The target is an XRE family transcriptional regulator from Beijerinckia.

Target sequence: MIINFPEIDPADRAVGLRVRKWREKRGMSLAELAAALHLTRSEMIRAEDGRAHLSATQLYAATLHLHIPMRLLFEDYEMR

Starting minibinder sequence: MKFEEKAKQLVEIAKKAGKGISEESFSDPVYLLLYLALIAERNGGKLTKSTKKEFREVLVLLFVEGGEEISEEVKEEVEELMKEIEKIFQ

This is the structural model for those sequences.
Amino acid sequence: MIINFPEIDPADRAVGLRVRKWREKRGMSLAELAAALHLTRSEMIRAEDGRAHLSATQLYAATLHLHIPMRLLFEDYEMR
Amino acid sequence: MKFEEKAKQLVEIAKKAGKGISEESFSDPVYLLLYLALIAERNGGKLTKSTKKEFREVLVLLFVEGGEEISEEVKEEVEELMKEIEKIFQ
Repeated sequence: MIINFPEIDPADRAVGLRVRKWREKRGMSLAELAAALHLTRSEMIRAEDGRAHLSATQLYAATLHLHIPMRLLFEDYEMR
Repeated sequence: MKFEEKAKQLVEIAKKAGKGISEESFSDPVYLLLYLALIAERNGGKLTKSTKKEFREVLVLLFVEGGEEISEEVKEEVEELMKEIEKIFQ
């Protein structure tokens, strides 16, 4: 049996894409957010692509640095 | 147990801790509990050691802000709530 790498978890993908969205909206570089979360640039790229899990504490830290409520990482709302 | 029922029980656990749930919104830690529940569902509804650690970290946020010293009383409360979470995901 050939085992491919695991499928991307939908929760990780949704959260990662929203972290990228808000990071870009705030004008923060990927390197800046990676440093804030104690991640390498490569680890942050994978996380924003939904290919790696961001821990709950990393998500909490991300919301503080991006100045957004946690709700916005999980809900499809207000594009403003 | 269906995911929706698990999610409702997690919200009730957060309510018992007295943290940040209004009729209109969830607090930041509640969103994180629901996130971890989704991760657990990917693992067949079983909690890995890593996911349990994350649940404990989020439960601490119900009582203190990040970076604060964690009292023995808070540690005991977190363990009691963790026992309830483990029952949900048996």

Every structure and every effect on binding described here is a computer prediction, not a measurement.

## Variant 1: positions 28 and 61

Mutating the binder's aspartate 28 and leucine 61 both to phenylalanine makes the modelled interface deteriorate sharply. Originally, Asp28 hydrogen-bonds to the backbone of target Met70, and Leu61 rests against target Tyr60. With the two rings in their place, the binder cannot be positioned reliably. Either mutation could be responsible, and the starting sequence remains the working design.

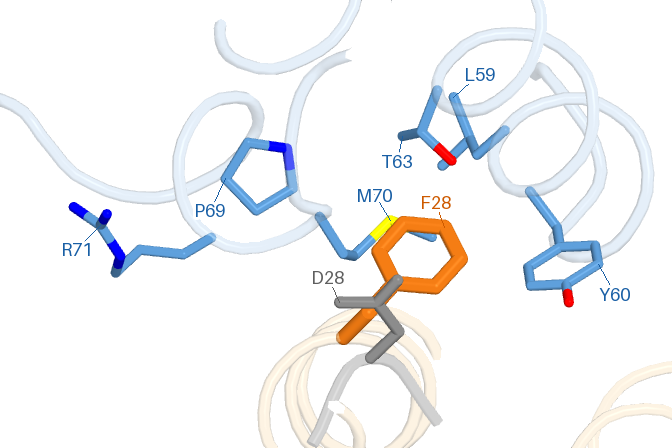
Aspartate 28 to phenylalanine, overlaid on the earlier pose, with the old side chain gray, the new one orange and target residues, including Tyr60 and Met70, blue. Throughout, dashed lines are the polar contacts of just the one model drawn; only those that persist from model to model count as bonds in the text.

## Variant 2: position 28

Changing aspartate 28 to glutamate leaves the ranking about level. The longer acid keeps the hydrogen bond to the target's Met70 backbone and also reaches neighboring Pro69. The extra length seems tolerated, but the mutation is not kept.

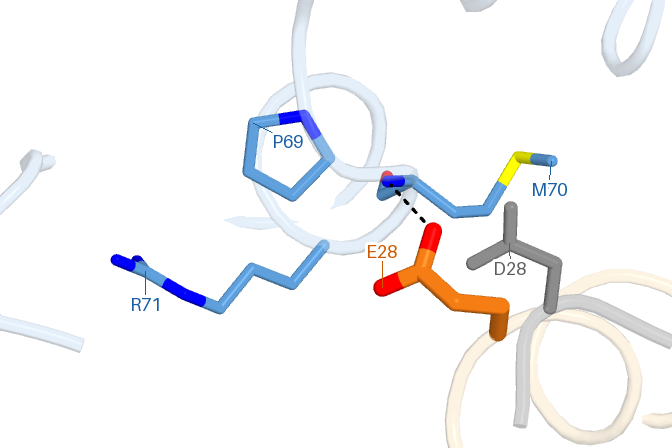
Aspartate 28 to glutamate, beside target Pro69, Met70 and Arg71.

## Variant 3: positions 29 and 31

With proline 29 to leucine and tyrosine 31 to phenylalanine, both in the binder's second helix, the variant underperforms in silico. Leu29 finds target Tyr60, but Phe31, lacking a hydroxyl, loses the hydrogen bond to target Glu75, along with contact with target Phe74. The binder shifts, and its Tyr35 loses hydrogen bonds to the target's His53 and Leu54 backbone. These losses may outweigh the gains around Tyr60.

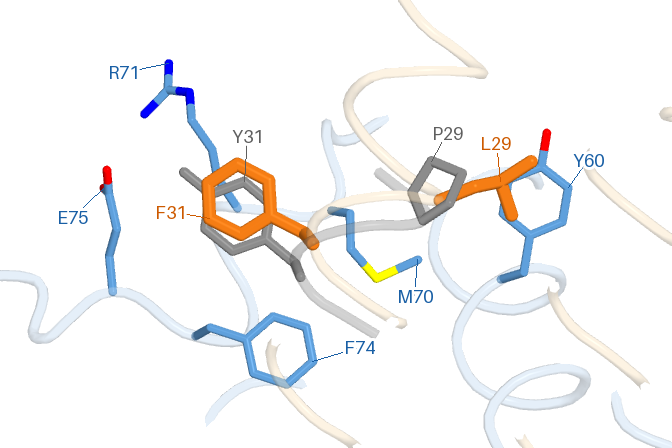
Proline 29 to leucine and tyrosine 31 to phenylalanine, near target Tyr60, Phe74 and Glu75.

## Variant 4: position 40

Alanine 40 to valine makes little difference to the calculation. Although this position is in the second helix, neither side chain consistently touches the target. Alanine stays.

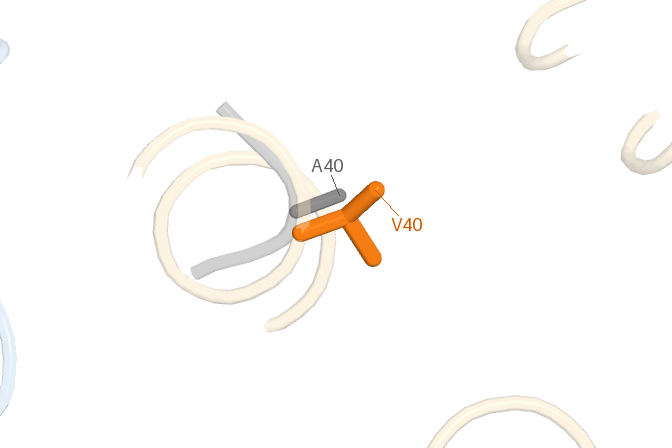
Alanine 40 to valine, with no target residue close enough to show.

## Variant 5: position 28

Aspartate 28 to leucine ranks far lower, and no dependable binding arrangement emerges. Leucine resembles aspartate in shape but is entirely nonpolar. Since glutamate is tolerated, this spot beside target Met70 may prefer a polar side chain.

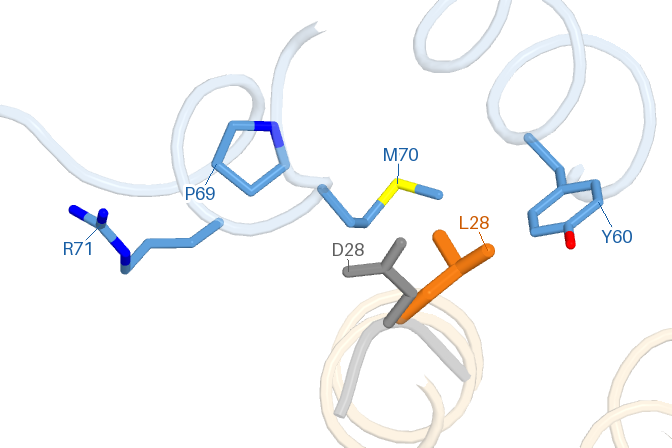
Aspartate 28 to leucine, overlaid on the earlier pose near target Tyr60, Pro69 and Met70.

## Variant 6: positions 38 and 54

The pairing of leucine 38 to phenylalanine with glutamate 54 to aspartate is strongly disfavored by the calculation. In the working design, Leu38 only grazes target Ala11, while Glu54, in the third helix, hydrogen-bonds to the target's His53 and Ala56 backbone. The variant's placement is too uncertain to show whether the bulkier ring or the shorter acid is at fault.

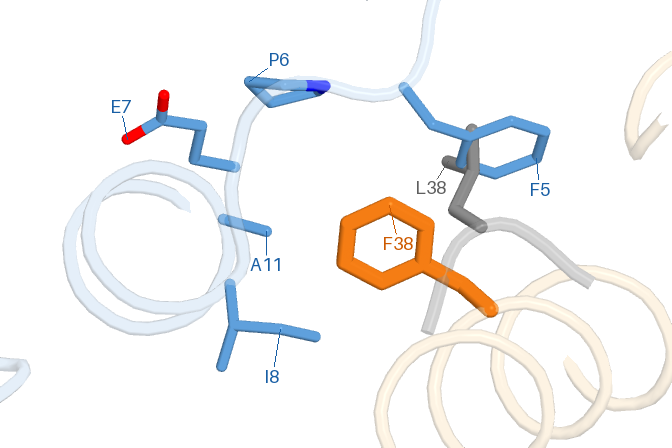
Leucine 38 to phenylalanine, near target Phe5, Ile8 and Ala11.

## Variant 7: positions 34 and 39

Mutating leucine 34 to phenylalanine and isoleucine 39 to lysine improves the modelled interface. Ile39 simply lies against target His53, whereas Lys39 keeps that contact and adds salt bridges to target Asp9 and Asp12. Binder Arg42 also picks up target Pro10, while position 34 has no consistent partner before or after.

A positive charge facing an acidic patch is the likeliest explanation, though neither mutation is tested alone. Both enter the working design.

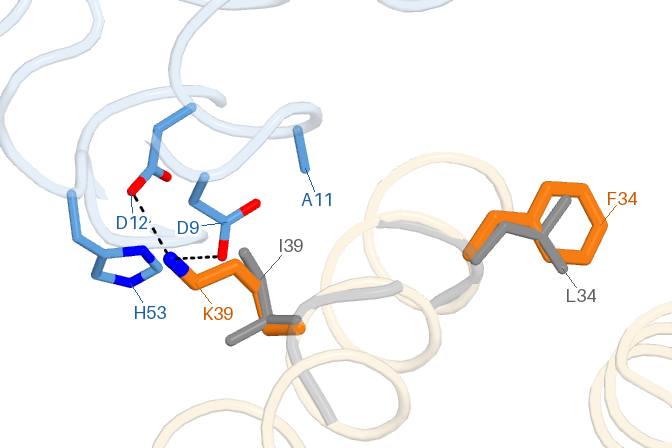
Isoleucine 39 to lysine and leucine 34 to phenylalanine, with target Asp9, Asp12 and His53.

## Variant 8: positions 38 and 54

On the updated working design, leucine 38 to phenylalanine with glutamate 54 to aspartate again ranks far lower. Phe38 gives up leucine's contact with target Ala11. Asp54 retains glutamate's hydrogen bonds, but binder Tyr35 loses its own to target His53 and Leu54, and new contacts with target Thr57 and Tyr60 do not compensate. One or both mutations may nudge Tyr35 out of place.

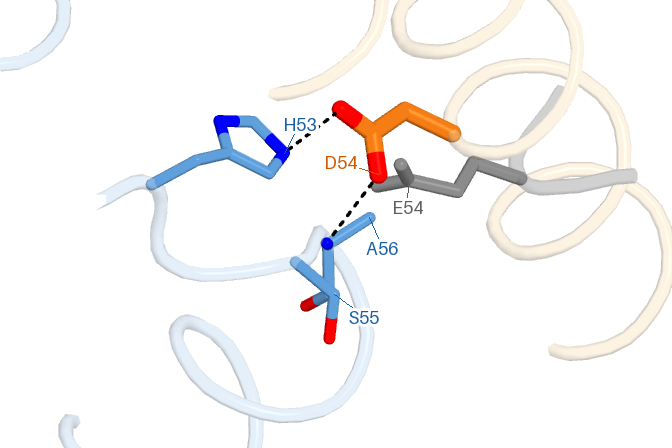
Glutamate 54 to aspartate, beside target His53, Ser55 and Ala56.

## Variant 9: position 61

Leucine 61 to glutamate makes the modelled interaction much weaker. From the third helix, Leu61 leans on target Tyr60, but with glutamate the binder finds no convincing placement. Burying a charge against an aromatic ring is costly, which may be why.

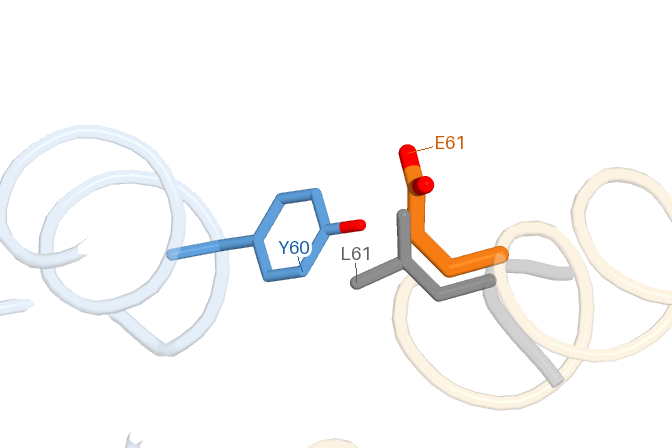
Leucine 61 to glutamate, next to target Tyr60.

## Variant 10: positions 31 and 61

Combining tyrosine 31 to arginine with leucine 61 to isoleucine underperforms by a wide margin in silico. Both positions keep their target partners: Met70, Arg71 and Phe74 for the first, Tyr60 for the second. Elsewhere, binder Tyr35 loses its hydrogen bond to the target's Leu54 backbone, and binder Lys39 its salt bridge to target Asp9. The harm may be indirect, though putting a positive charge beside target Arg71 could also contribute.

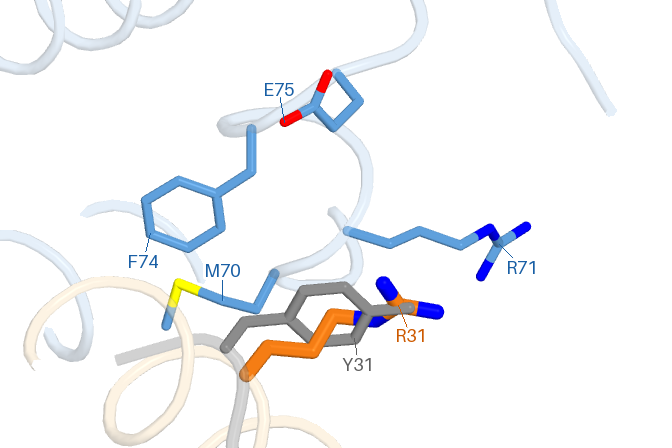
Tyrosine 31 to arginine, among target Met70, Arg71, Phe74 and Glu75.

## Variant 11: position 28

Aspartate 28 to threonine outperforms the working design in silico and is carried forward. Thr28 gives up the backbone hydrogen bond to target Met70 but nestles against both that residue and target Tyr60. The binder's Phe26 and Tyr31 now reach target Met79, and its Phe34 meets target Phe74, although its Tyr35 loses a hydrogen bond to target Asp12.

The bond to Met70 is evidently dispensable. Threonine may suit the site because it offers a methyl group for packing while staying small and polar, unlike leucine or phenylalanine.

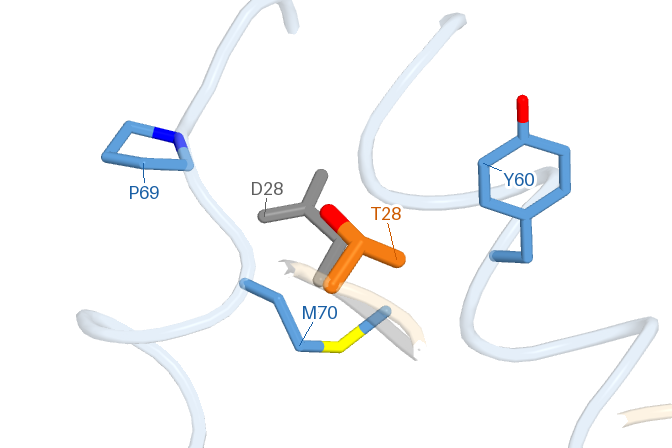
Aspartate 28 to threonine, with target Tyr60, Pro69 and Met70.

## Variant 12: position 36

With leucine 36 to phenylalanine, the modelled interface deteriorates severely. Leu36, in the second helix, sits against the target's small Ala56, and the variant has no reliable docking arrangement. There is probably too little room here for a rigid ring.

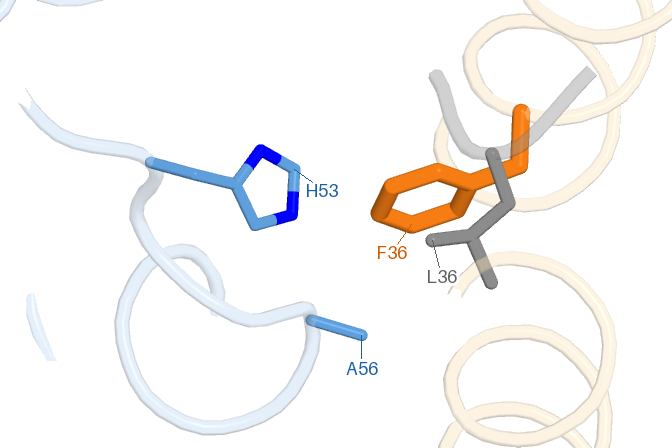
Leucine 36 to phenylalanine, near target His53 and Ala56.

## Variant 13: positions 31 and 34

Tyrosine 31 to tryptophan plus phenylalanine 34 to tyrosine ranks lower. In the working design, Phe34 touches target Phe74, Tyr77 and Met79, but Tyr34 holds none of them steadily. Trp31 keeps most of tyrosine's contacts yet loses target Met79, as does binder Phe26. The larger side chains seem to fit this hydrophobic patch less well, though their effects cannot be separated.

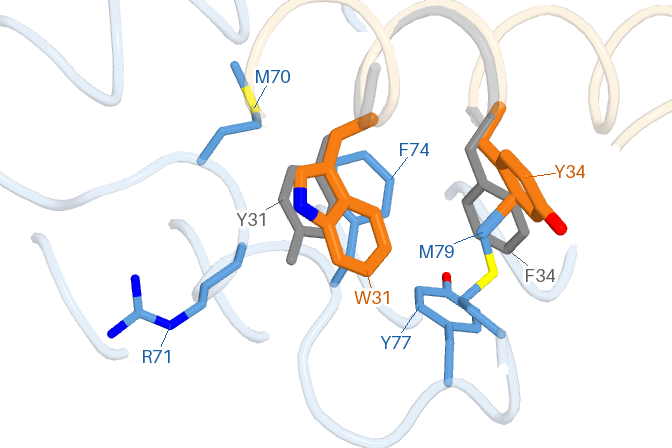
Tyrosine 31 to tryptophan and phenylalanine 34 to tyrosine, with target Met70, Phe74, Tyr77 and Met79.

## Variant 14: position 21

The ranking hardly moves for isoleucine 21 to aspartate. This binder loop position has no lasting contact with the target in either form, which probably explains why such different chemistry is tolerated. The working design keeps isoleucine.

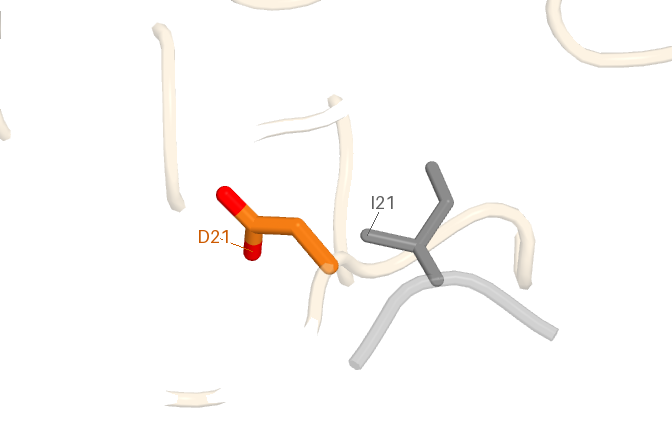
Isoleucine 21 to aspartate, with no target residue near enough to draw.

## Variant 15: positions 42 and 66

The modelled interaction gets weaker with arginine 42 to serine and glycine 66 to alanine. From the second helix, Arg42 forms salt bridges with target Glu7 and Asp9 and touches target Pro10. Short, neutral serine manages only a hydrogen bond to Asp9, and some packing on target Phe74 and Met79 also disappears. Position 66, in the third helix, has no steady target partner either way, so the lost charge is the likelier cause.

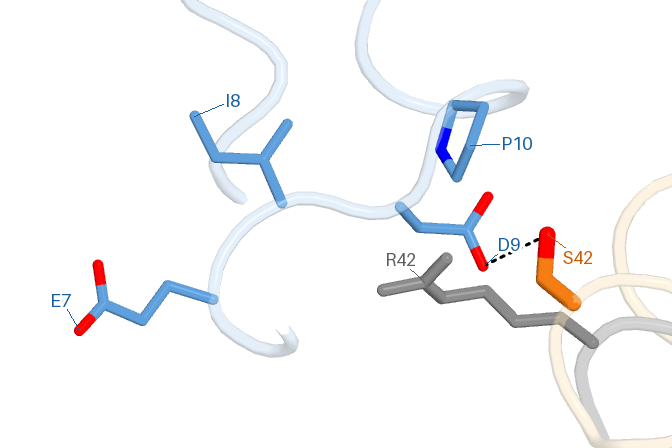
Arginine 42 to serine, beside target Glu7, Asp9 and Pro10.

## Variant 16: position 35

Tyrosine 35 to histidine is heavily disfavored by the calculation. Tyr35 projects from the second helix among target Val15, His53, Leu54, Leu59 and Phe74, hydrogen-bonding to His53 and the Leu54 backbone. The smaller histidine touches only target Ala11, Val15 and Phe74 and makes neither bond. Tyrosine appears to have the length needed both to fill this pocket and to reach its polar groups.

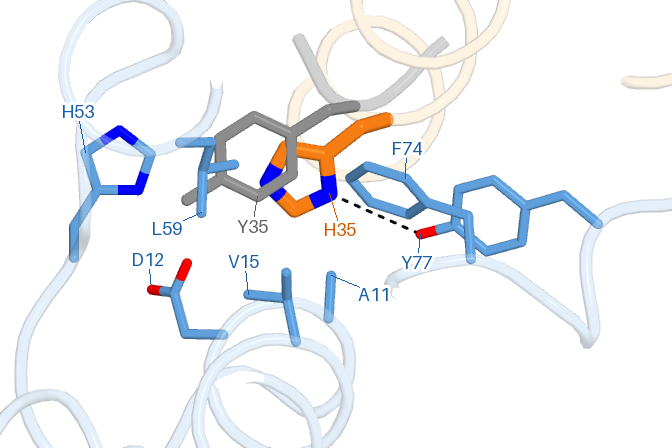
Tyrosine 35 to histidine, among target Val15, His53, Leu59 and Phe74.

## Variant 17: position 57

Glutamate 57 to glutamine performs about the same in silico and is not adopted. Both side chains reach from the third helix to target Thr57, suggesting that this contact does not depend on charge.

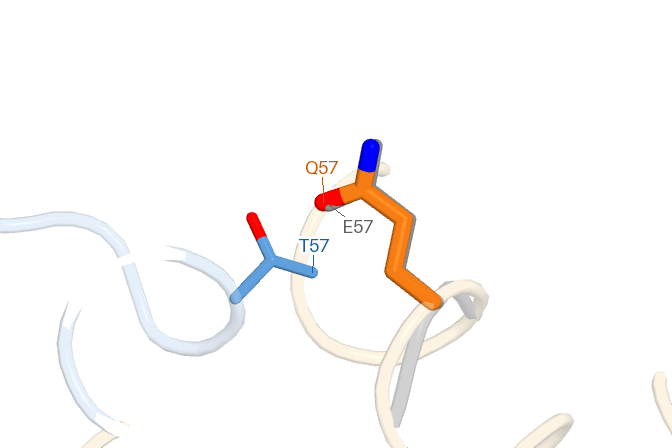
Glutamate 57 to glutamine, next to target Thr57.

## Variant 18: position 1

Methionine 1 to aspartate ranks alongside the working design, which stays as it is. The binder's first residue does not steadily engage the target in either version. Some packing on target Phe74 and Met79 drops out, and the contacts do not explain why this costs so little.

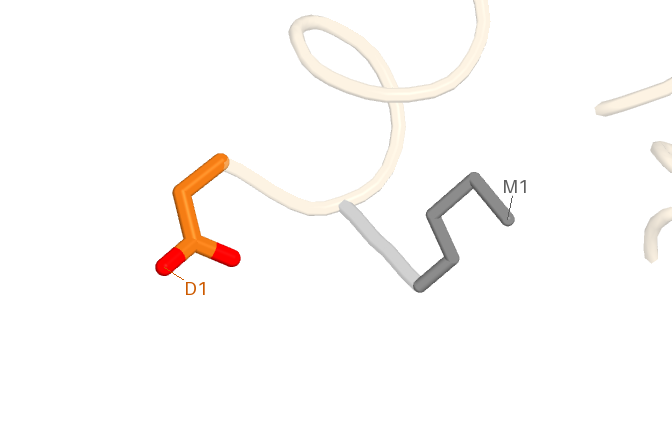
Methionine 1 to aspartate, with the old binder overlaid on the new pose and no target residue within drawing range.

## Variant 19: position 54

Mutating glutamate 54 to serine makes the modelled interaction far weaker, leaving the binder without a trustworthy placement. Glu54 lies against target His53 and Ser55 and hydrogen-bonds to His53 and the Ala56 backbone. Serine is uncharged and probably too short to span these partners.

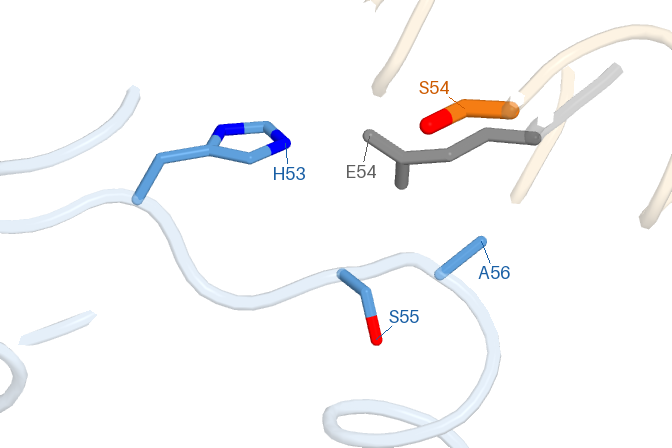
Glutamate 54 to serine, near target His53, Ser55 and Ala56.

## The final design

The best design overall is variant 11, which carries aspartate 28 to threonine, leucine 34 to phenylalanine and isoleucine 39 to lysine. It ranks far higher than the starting design, and its interface is predicted with confidence.

Final sequence: MKFEEKAKQLVEIAKKAGKGISEESFSTPVYLLFYLALKAERNGGKLTKSTKKEFREVLVLLFVEGGEEISEEVKEEVEELMKEIEKIFQ

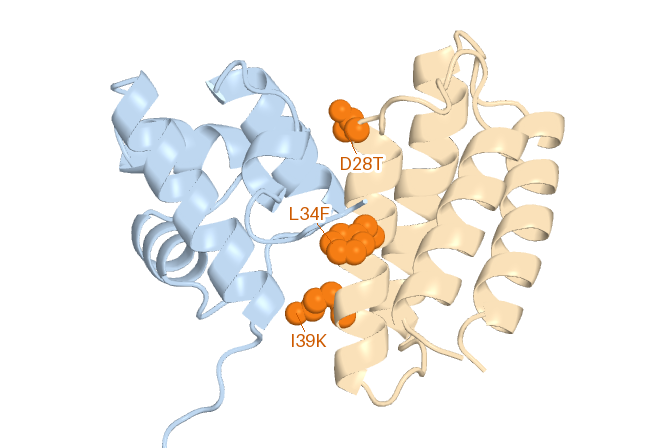
The final complex, with the target pale blue, the binder pale orange and the side chains that differ from the start as orange spheres.

## What this target wants

The predictions favor a binder whose second helix presents a closely fitted hydrophobic face. At its center is Tyr35, whose hydrogen bond to the target's Leu54 backbone goes missing in several lower-ranking variants. Binder Leu32 and Leu36 cover target Ala56, while the rings of binder Phe26, Tyr31 and Phe34 spread over the target's Met70, Phe74, Tyr77 and Met79. At binder position 28, small, polar threonine is favored.

Farther along that helix, the calculation prefers long, positive side chains, Lys39 and Arg42, opposite target Glu7, Asp9 and Asp12. From the third helix, it favors glutamate at 54 to bridge target His53 and Ala56, and leucine at 61 against target Tyr60.

The predictions argue against a large hydrophobic residue at binder position 28, an aromatic ring at 36, histidine at 35, serine at 54 and a negative charge at 61. Paired mutations suggest, less certainly, keeping tyrosine at 31, phenylalanine at 34, leucine at 38 and arginine at 42.